Biochemist: An asparagine sits among the greasy side chains of a helix on our target, a phosphotransferase system EIIB component type 2/3 domain-containing protein from Erysipelotrichaceae. The binder is a nanobody, and numbering runs sequentially along each chain.

Target sequence: MKTIEIRFVCMGGVHATIFKEKLQSLMKDKERCIIKMCSPQDVIPCDLIVLLPMLAYRKKDLEKFVRKNEYIIPLDHYIYSSLQPDLFLSNLEILVDDILHSALT

Starting nanobody: QVQLVESGGGLVQAGGSLRLSCAASGSVYSINAAGWYRQAPGKQRELVAVITSRGKTKYADSVEGRSTISSDNAKNTVYLQLSSLKPEDTAVYYCNALITTPDDPYGIYFYWGQGTQVTVSS

Predicted complex (target, then binder):
């Protein structure tokens, strides 16, 4: 079964770490999705990039690292700043299923 | 330039029903996922229901069995039917969607509506 690699692109720090760890722990299929933190300079080819709001300006530079027909999600400022990854989780889990099994076109 | 507009809120008696609508306008290539969230006074925003472009749905426990989320892809519109309404359902209901636009094929972006008030009287 394919494991989805998600890059959580941030400059580090406690808030980003807490958000990522809460998101990962809440995921229903933890073995299908692996979320790894990295800086913009350390991004490698992956299935999905989640880009923190303060790094939204880096989106164009990072497009080369997502695989064909896969995407960058600039994370919503309200969701990130309020530390409510559960608001993203429901969309992410359903979206990930759709991304893996269909073309987003 | 994409906007989400909610409608259908209002005052309703307990036990009643409402249908909320969320229409997406502007340059939409696809709506990858859409949903409804609500925020009651003094509380954080919480999930009500989510639907994907393929029709997969998820509901919060608090509304399961008395809510139905659906979409009309031709109209870029998502609906939430709420029934057996309780005073505890009183909140501002927000539509959200993850949308791909023709101008940016690599991005999936969050959009929020401005919210519509639902008030359930006892």
């Amino acid at each position: 079964m394919k494991t989805i690699e998600i890059r959580f692109v941030c400059m580090g720090g406690v808030h980003a770490t807490i958000f990522k760890e809460k998101l990962q722990s809440l995921m229903k299929d933890k073995e299908r999705c692996i979320i790894k933190m990295c800086s913009p300079q350390d991004v490698i080819p992956c299935d999905l990039i989640v880009l923190l709001p303060m790094l939204a300006y880096r989106k164009k530079d990072l497009e080369k690292f997502v695989r064909k027909n896969e995407y960058i999600i600039p994370l919503d400022h309200y969701i990130y700043s309020s530390l409510q990854p559960d608001l993203f989780l429901s969309n992410l889990e359903i979206l990930v299923d759709d991304i893996l099994h269909s073309a987003l076109t | 330039q994409v906007q989400l507009v909610e409608s259908g809120g209002g005052l309703v008696q307990a036990g009643g029903s409402l249908r909320l609508s969320c229409a997406a306008s502007g340059s939409v290539y696809s709506i990858n996922a859409a949903g409804w969230y609500r925020q009651a006074p003094g509380k954080q925003r919480e999930l009500v229901a989510v639907i994907t472009s393929r029709g997969k749905t998820k509901y919060a426990d608090s509304v399961e069995g008395r809510s139905t989320i659906s979409s009309d892809n031709a109209k870029n519109t998502v609906y939430l039917q709420l029934s057996s309404l309780k005073p505890e359902d009183t909140a501002v209901y927000y539509c959200n969607a993850l949308i791909t636009t023709p101008d940016d094929p690599y991005g999936i972006y969050f959009y929020w509506g401005q919210g519509t008030q639902v008030t359930v009287s006892s």

Structural biologist: That asparagine is the target's N91, which hydrogen-bonds to the binder's Y37 and N96. The binder's CDR2 meets the same helix farther along, while CDR3 pairs with the target strand running from Y71 to P74. Every structure and binding outcome here is a prediction, with no experimental measurement behind it.

Biochemist: Can V to T at position 50, with Y to E at position 109, be regarded as beneficial for binding?

Structural biologist: No, it is predicted to be strongly detrimental. Before the edits, V50 in CDR2 rests on the target's I94, and Y109 in CDR3 on its K59 and P74. Both replacements bring more polar groups to packing sites, a plausible cost, but the variant has no reliable pose to inspect.

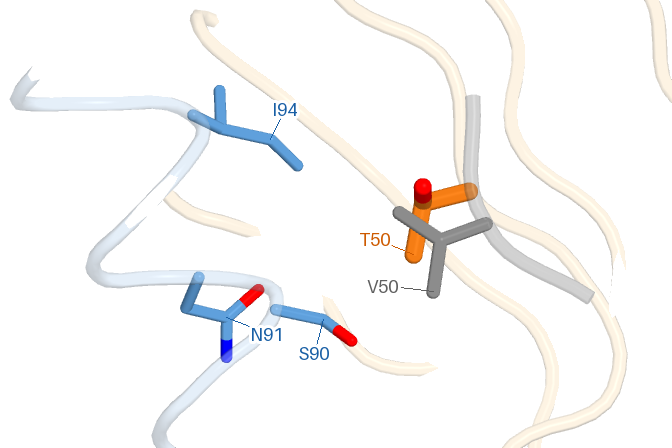
V to T at position 50 near target S90, N91 and I94, with the old side chain gray, the new one orange and target residues blue. The close-ups each come from a single predicted structure, whose polar contacts are dashed; the discussion ignores those that don't recur across predictions.

Biochemist: Tighter or looser binding after N to K at position 32 and K to R at position 58?

Structural biologist: Tighter, by prediction. In CDR1, N32 only grazes the target's L95 and D98, whereas the longer lysine lies against its Y71. In CDR2, arginine keeps the salt bridge to target E93, though it approaches the like-charged K28. The binder's T100 also reaches Y71, so better coverage of that ring may help. This becomes the working design.

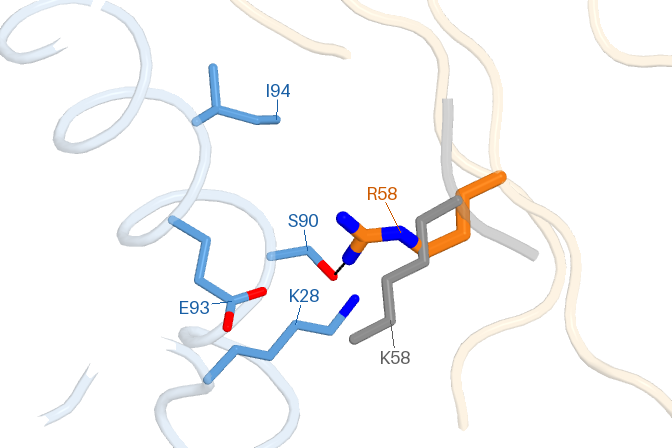
K to R at position 58, with target K28, S90, E93 and I94.

Biochemist: Is V to A at position 50, plus G to R at position 107, an upgrade or a downgrade?

Structural biologist: A large predicted downgrade, with no dependable pose. Alanine shortens a side chain that just brushes the target's I94. G107 in CDR3 lies by the target's K59, Y71 and I72, where arginine might bring crowding and charge repulsion. Either edit could be responsible.

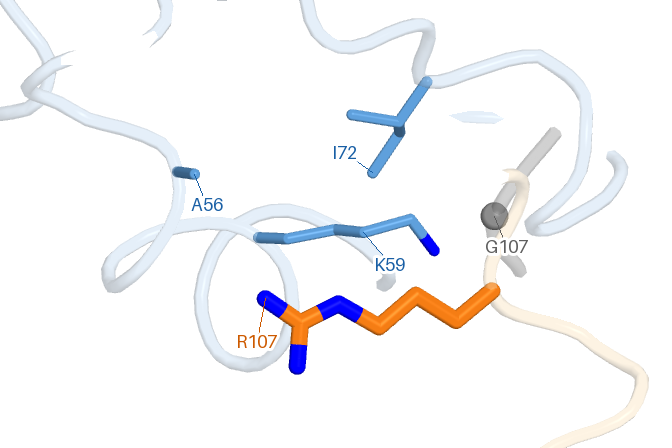
G to R at position 107, with target A56, K59 and I72.

Biochemist: Does binding benefit from N to Y at position 96 and Y to M at position 109?

Structural biologist: No, the modelled effect is very detrimental. At the base of CDR3, tyrosine still hydrogen-bonds to the target's N91 and adds packing there, while methionine keeps the contact with its P74. Elsewhere, the binder's L98 and T100 lose target L95 and Y71. Perhaps the bulky ring displaces the loop.

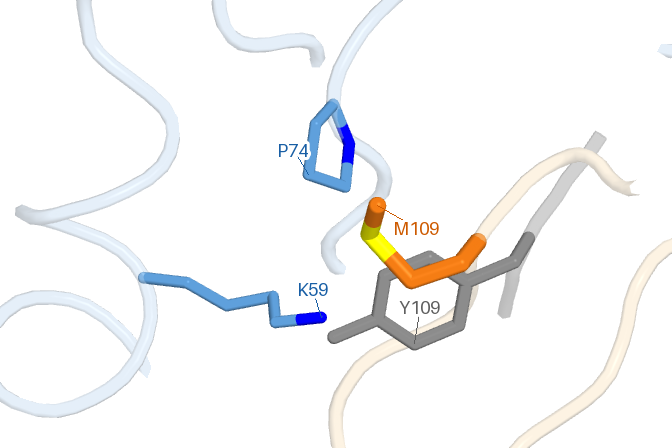
Y to M at position 109, with target K59 and P74.

Biochemist: Tighter or looser with L to A at position 98 and P to R at position 102?

Structural biologist: Much looser, the prediction says, and the pose is uncertain. Both lie in CDR3. Alanine removes most of a side chain that covers the target's N91 and L95. P102 has no lasting target contact, but its rigidity may help shape the loop.

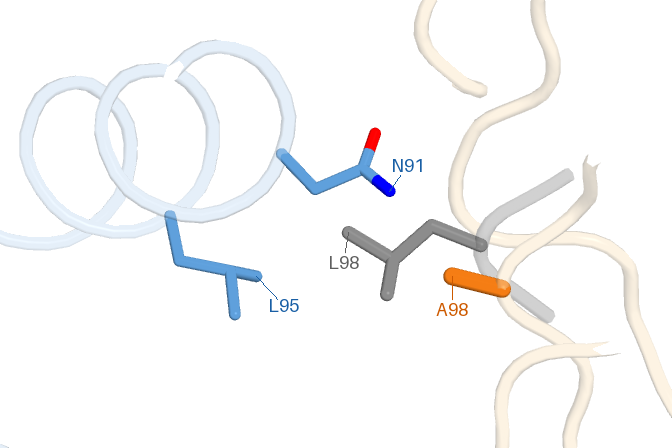
L to A at position 98, with target N91 and L95.

Biochemist: Upgrade or downgrade for Y to D at position 106 and I to G at position 108?

Structural biologist: A steep computed downgrade. Both original CDR3 residues make backbone hydrogen bonds to the target's I72. Y106 also leans on target E63, and I108 nestles against Y71, I73 and L95. Aspartate bonds to the backbone of target E70 instead, and glycine scarcely touches anything. Side-chain packing probably holds that strand pairing in place.

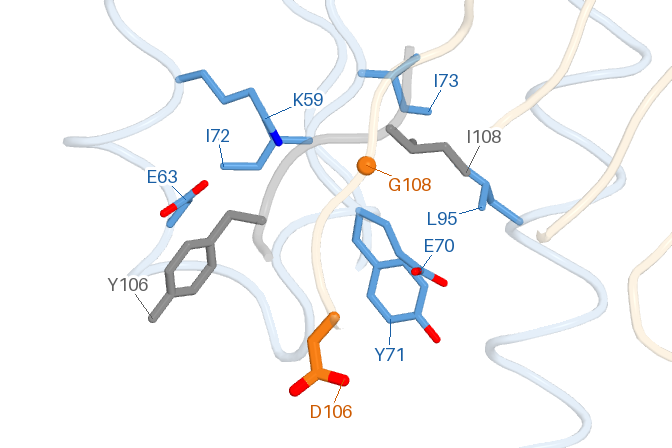
I to G at position 108 and Y to D at position 106, with target K59, E63, E70, Y71, I72, I73 and L95.

Biochemist: Is T to R at position 52, with Y to P at position 106, beneficial?

Structural biologist: No, it is expected to be detrimental. In CDR2, arginine keeps threonine's contact with the target's I94 and adds a salt bridge to D97, but the binder's R58 loses its bridge to E93. Position 106 gives up target E63 and I72 for a backbone bond to N69. Proline has no backbone NH, which may make it a poor strand partner.

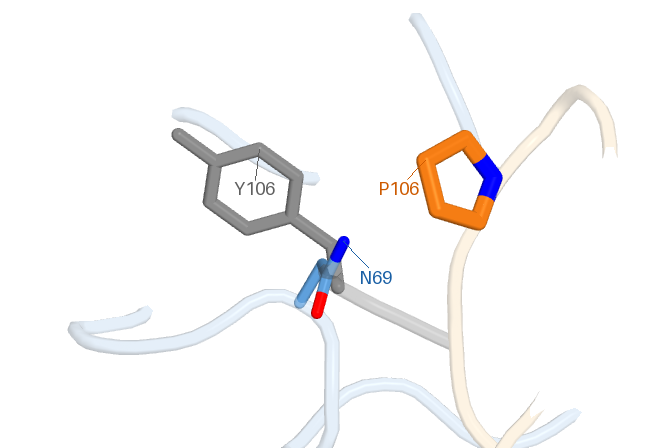
Y to P at position 106 near target N69, with the old binder laid onto the new pose.

Biochemist: Tighter or looser after R to I at position 58 and Y to E at position 109?

Structural biologist: Far looser in the model. Isoleucine forfeits the salt bridge to the target's E93 and finds no replacement. Glutamate gains one with target K59 but leaves P74. Exposed salt bridges compete with water, so the new one may not repay those losses.

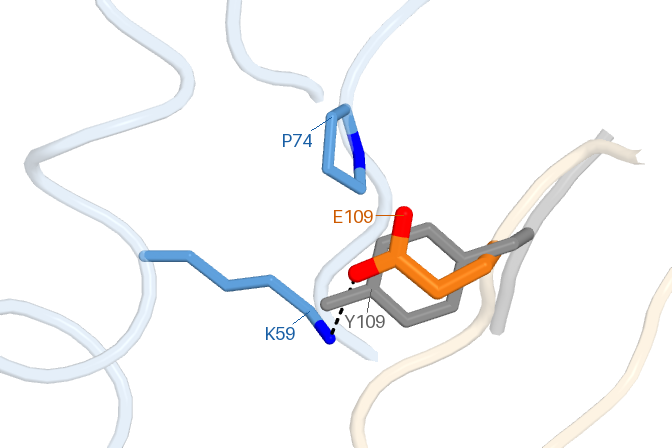
Y to E at position 109, with target K59 and P74.

Biochemist: How does N to F at position 96, with Y to F at position 109, rate?

Structural biologist: As a major predicted downgrade, without a trustworthy pose. Phenylalanine at 96 cannot make asparagine's side-chain hydrogen bond to the target's N91, while 109 keeps a ring suited to its P74. I suspect bulk at 96, since both aromatics tried there accompany large losses, though neither comes alone.

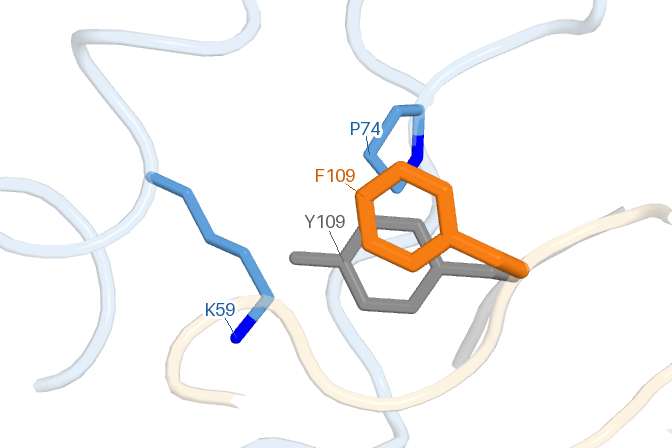
Y to F at position 109, with target K59 and P74.

Biochemist: Would I to V at position 108 and F to M at position 110 be beneficial?

Structural biologist: No, they are computed to be highly detrimental. Methionine, late in CDR3, retains phenylalanine's contacts with the target's D76, I79 and N91 and adds F88. Valine touches target E70 but loses Y71, I73, L95 and the backbone bond to I72. It may be too short to anchor the loop.

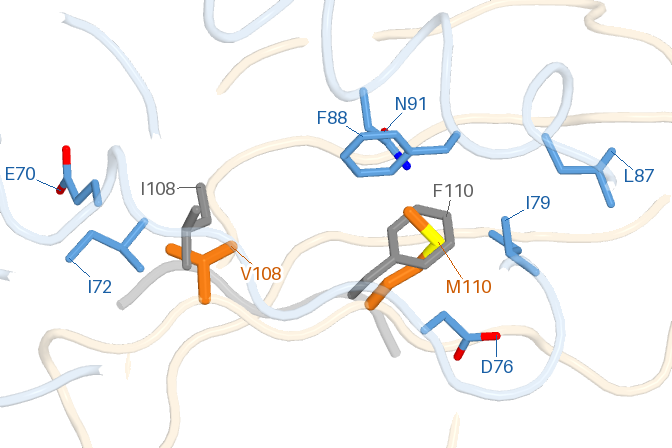
F to M at position 110 and I to V at position 108, with target E70, I72, D76, I79, L87, F88 and N91.

Biochemist: Tighter or looser with P to R at position 105 and I to L at position 108?

Structural biologist: Predicted tighter, and both edits join the working design. Leucine preserves the packing on target Y71, I73 and L95 and the bond to I72. Arginine in CDR3, like the proline, only skims Y71. The binder's K32 gains a hydrogen bond to Y71, while its N96 loses the one to target N91. These contacts don't clearly explain the gain.

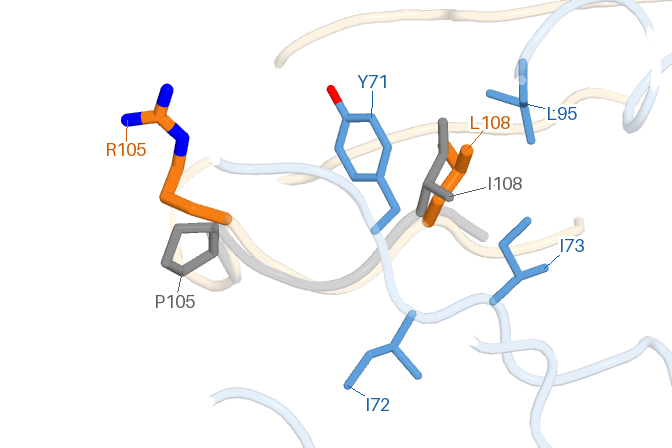
I to L at position 108 and P to R at position 105, with target Y71, I72, I73 and L95.

Biochemist: Is K to R at position 56, plus F to L at position 110, an upgrade or a downgrade?

Structural biologist: A modelled upgrade, so we carry both forward. In CDR2, lysine offers one salt bridge, to target D97. Arginine instead spreads across I94, D97, D98 and H101, hydrogen-bonding to the histidine. Leucine at 110 makes only light contacts, giving up phenylalanine's packing around target I73, I79 and F88. Meanwhile the binder's A33, L47 and V50 settle onto target S90 and N91, suggesting a closer seat on the helix.

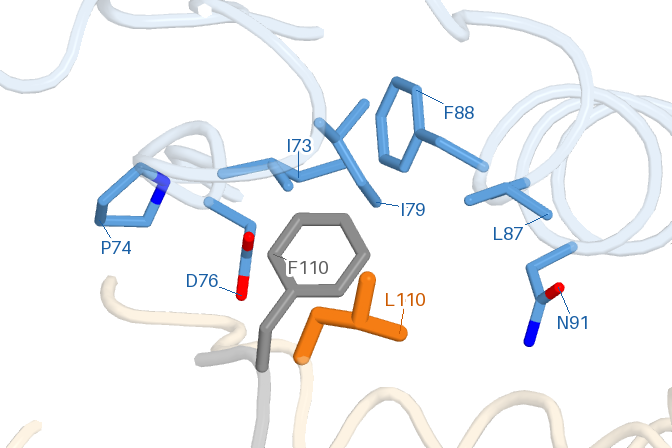
F to L at position 110, with target I73, P74, D76, I79, L87, F88 and N91.

Biochemist: Are Y to L at position 106 and Y to F at position 109 beneficial?

Structural biologist: No, they are predicted to be inconsequential, and the working design stands. Leucine keeps the packing on target E63 and the backbone bond to I72, and phenylalanine still covers P74. Neither tyrosine hydroxyl seems necessary. That adds to my suspicion of position 96 in the earlier round with two phenylalanines.

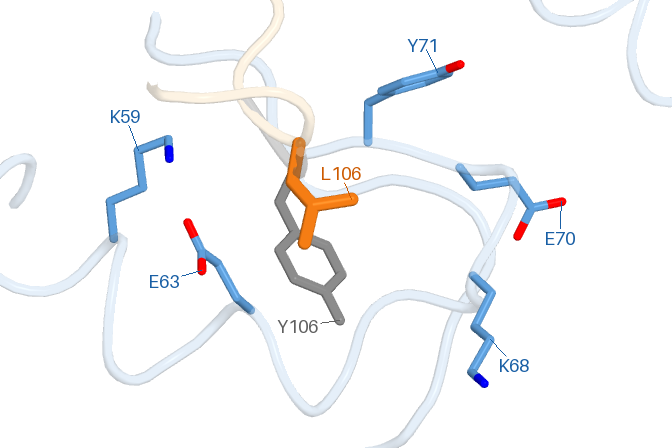
Y to L at position 106, with target K59, E63, K68, E70 and Y71.

Biochemist: Tighter or looser after Y to R at position 29 and T to S at position 52?

Structural biologist: Tighter, as computed, and both enter the working design. Position 29 in CDR1 makes no persistent target contact either way. Serine keeps threonine's packing on target I94 and hydrogen bond to D98, and the binder's S53 and R54 now also bond to D98. Dropping a methyl may let the loop close around that carboxylate, though the arginine could contribute indirectly.

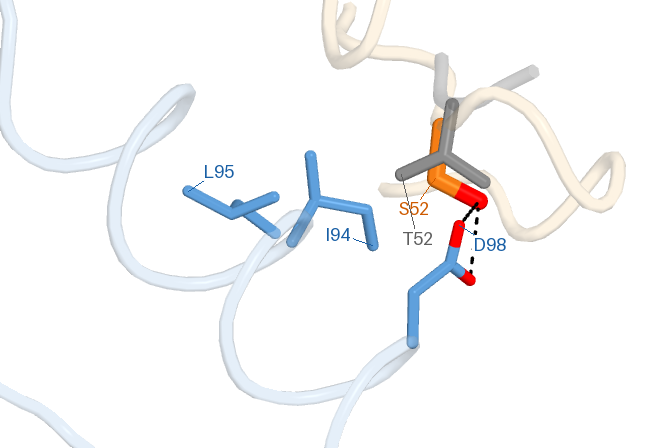
T to S at position 52, with target I94, L95 and D98.

Biochemist: Upgrade or downgrade with S to E at position 52 and T to I at position 100?

Structural biologist: A severe predicted downgrade. Glutamate still touches the target's I94 but loses the hydrogen bond to D98, which it would tend to repel. Isoleucine in CDR3 loses threonine's contact with target Y71. The binder's K32 also leaves that ring, pairing with D98 instead.

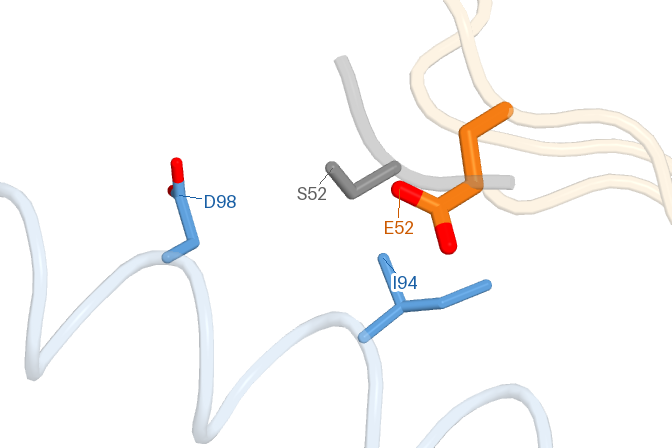
S to E at position 52, with target I94 and D98.

Biochemist: Does A to T at position 33, with D to T at position 104, benefit binding?

Structural biologist: No, the expected effect is detrimental. In CDR1, threonine extends alanine's contact with target N91 into a hydrogen bond and reaches I94 and L95. In CDR3, a salt bridge to target K59 becomes a hydrogen bond, while repulsion from E63 disappears. The binder's S53 also loses its bonds to target D98. Those losses may outweigh the added packing.

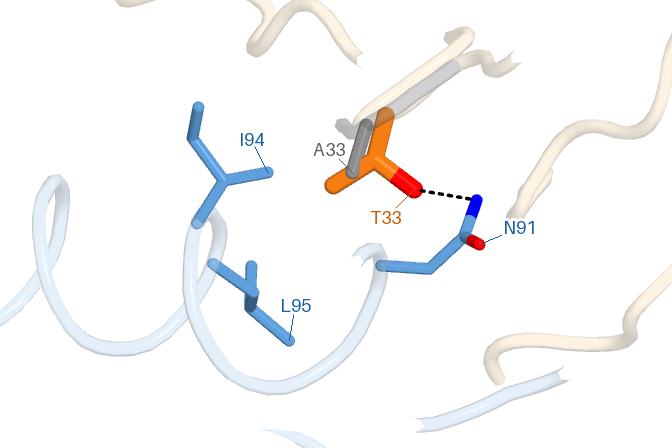
A to T at position 33, with target N91, I94 and L95.

Biochemist: Tighter or looser with S to E at position 52 and Y to P at position 106?

Structural biologist: Predicted to be much looser. Glutamate again loses the bond to target D98, and sits near the like-charged D97. Proline lets go of target E63 and I72, and the binder's K32 leaves Y71. The helix and strand contacts both appear to suffer.

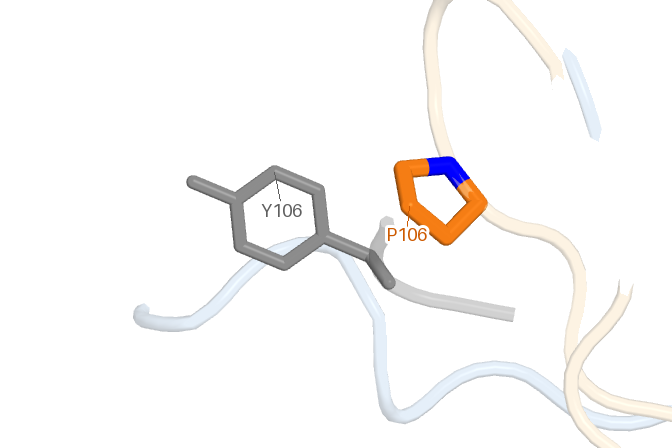
Y to P at position 106, with the old binder laid onto the new pose and no target residue close enough to draw.

Biochemist: Upgrade or downgrade for L to K at position 108 and L to F at position 110?

Structural biologist: A large downgrade in the prediction. Restored phenylalanine packs more firmly than leucine, against target I73, D76, F88 and N91. Lysine loses all of leucine's contacts, including the bond to target I72. Since earlier working designs accommodate F110, I suspect the charge is unwelcome in the hydrophobic site at 108.

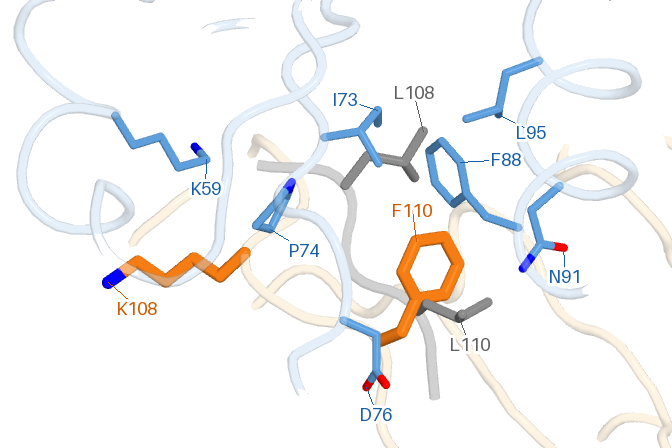
L to F at position 110 and L to K at position 108, with target K59, I73, P74, D76, F88, N91 and L95.

Biochemist: Which design comes out best overall?

Structural biologist: The working design carrying R29, K32, S52, R56, R58, R105, L108 and L110. It is predicted to bind far better than the start, with a confidently modelled interface.

Final nanobody: QVQLVESGGGLVQAGGSLRLSCAASGSVRSIKAAGWYRQAPGKQRELVAVISSRGRTRYADSVEGRSTISSDNAKNTVYLQLSSLKPEDTAVYYCNALITTPDDRYGLYLYWGQGTQVTVSS

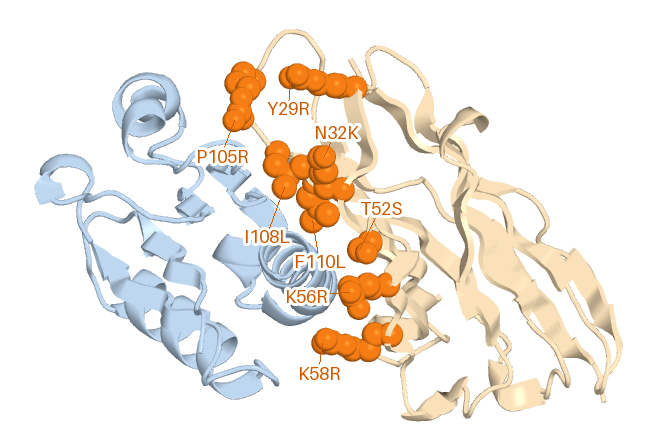
The whole final complex, with the target pale blue, the binder pale orange and side chains that differ from the start as orange spheres.

Biochemist: What does this target want from a binder?

Structural biologist: The edits all come in pairs, so individual preferences are inferences. Along the target's strand, the predictions favor backbone pairing with I72, supported by leucine or isoleucine at binder position 108, tyrosine or leucine at 106, and an aromatic ring at 109 over P74. The binder's K32 and T100 cover target Y71.

Along the helix, they favor keeping the binder's Y37, V50, N96 and L98 around target N91. The acidic stretch of E93, D97 and D98 suits arginines at binder positions 56 and 58, with a small hydroxyl side chain at 52.

They disfavor shrinking or charging position 108, proline or aspartate at 106, aromatics at 96, glutamate at 52 or 109, and replacing V50 with alanine or threonine. A new salt bridge seems a poor trade when it costs the packing and hydrogen bonds that seat the loops.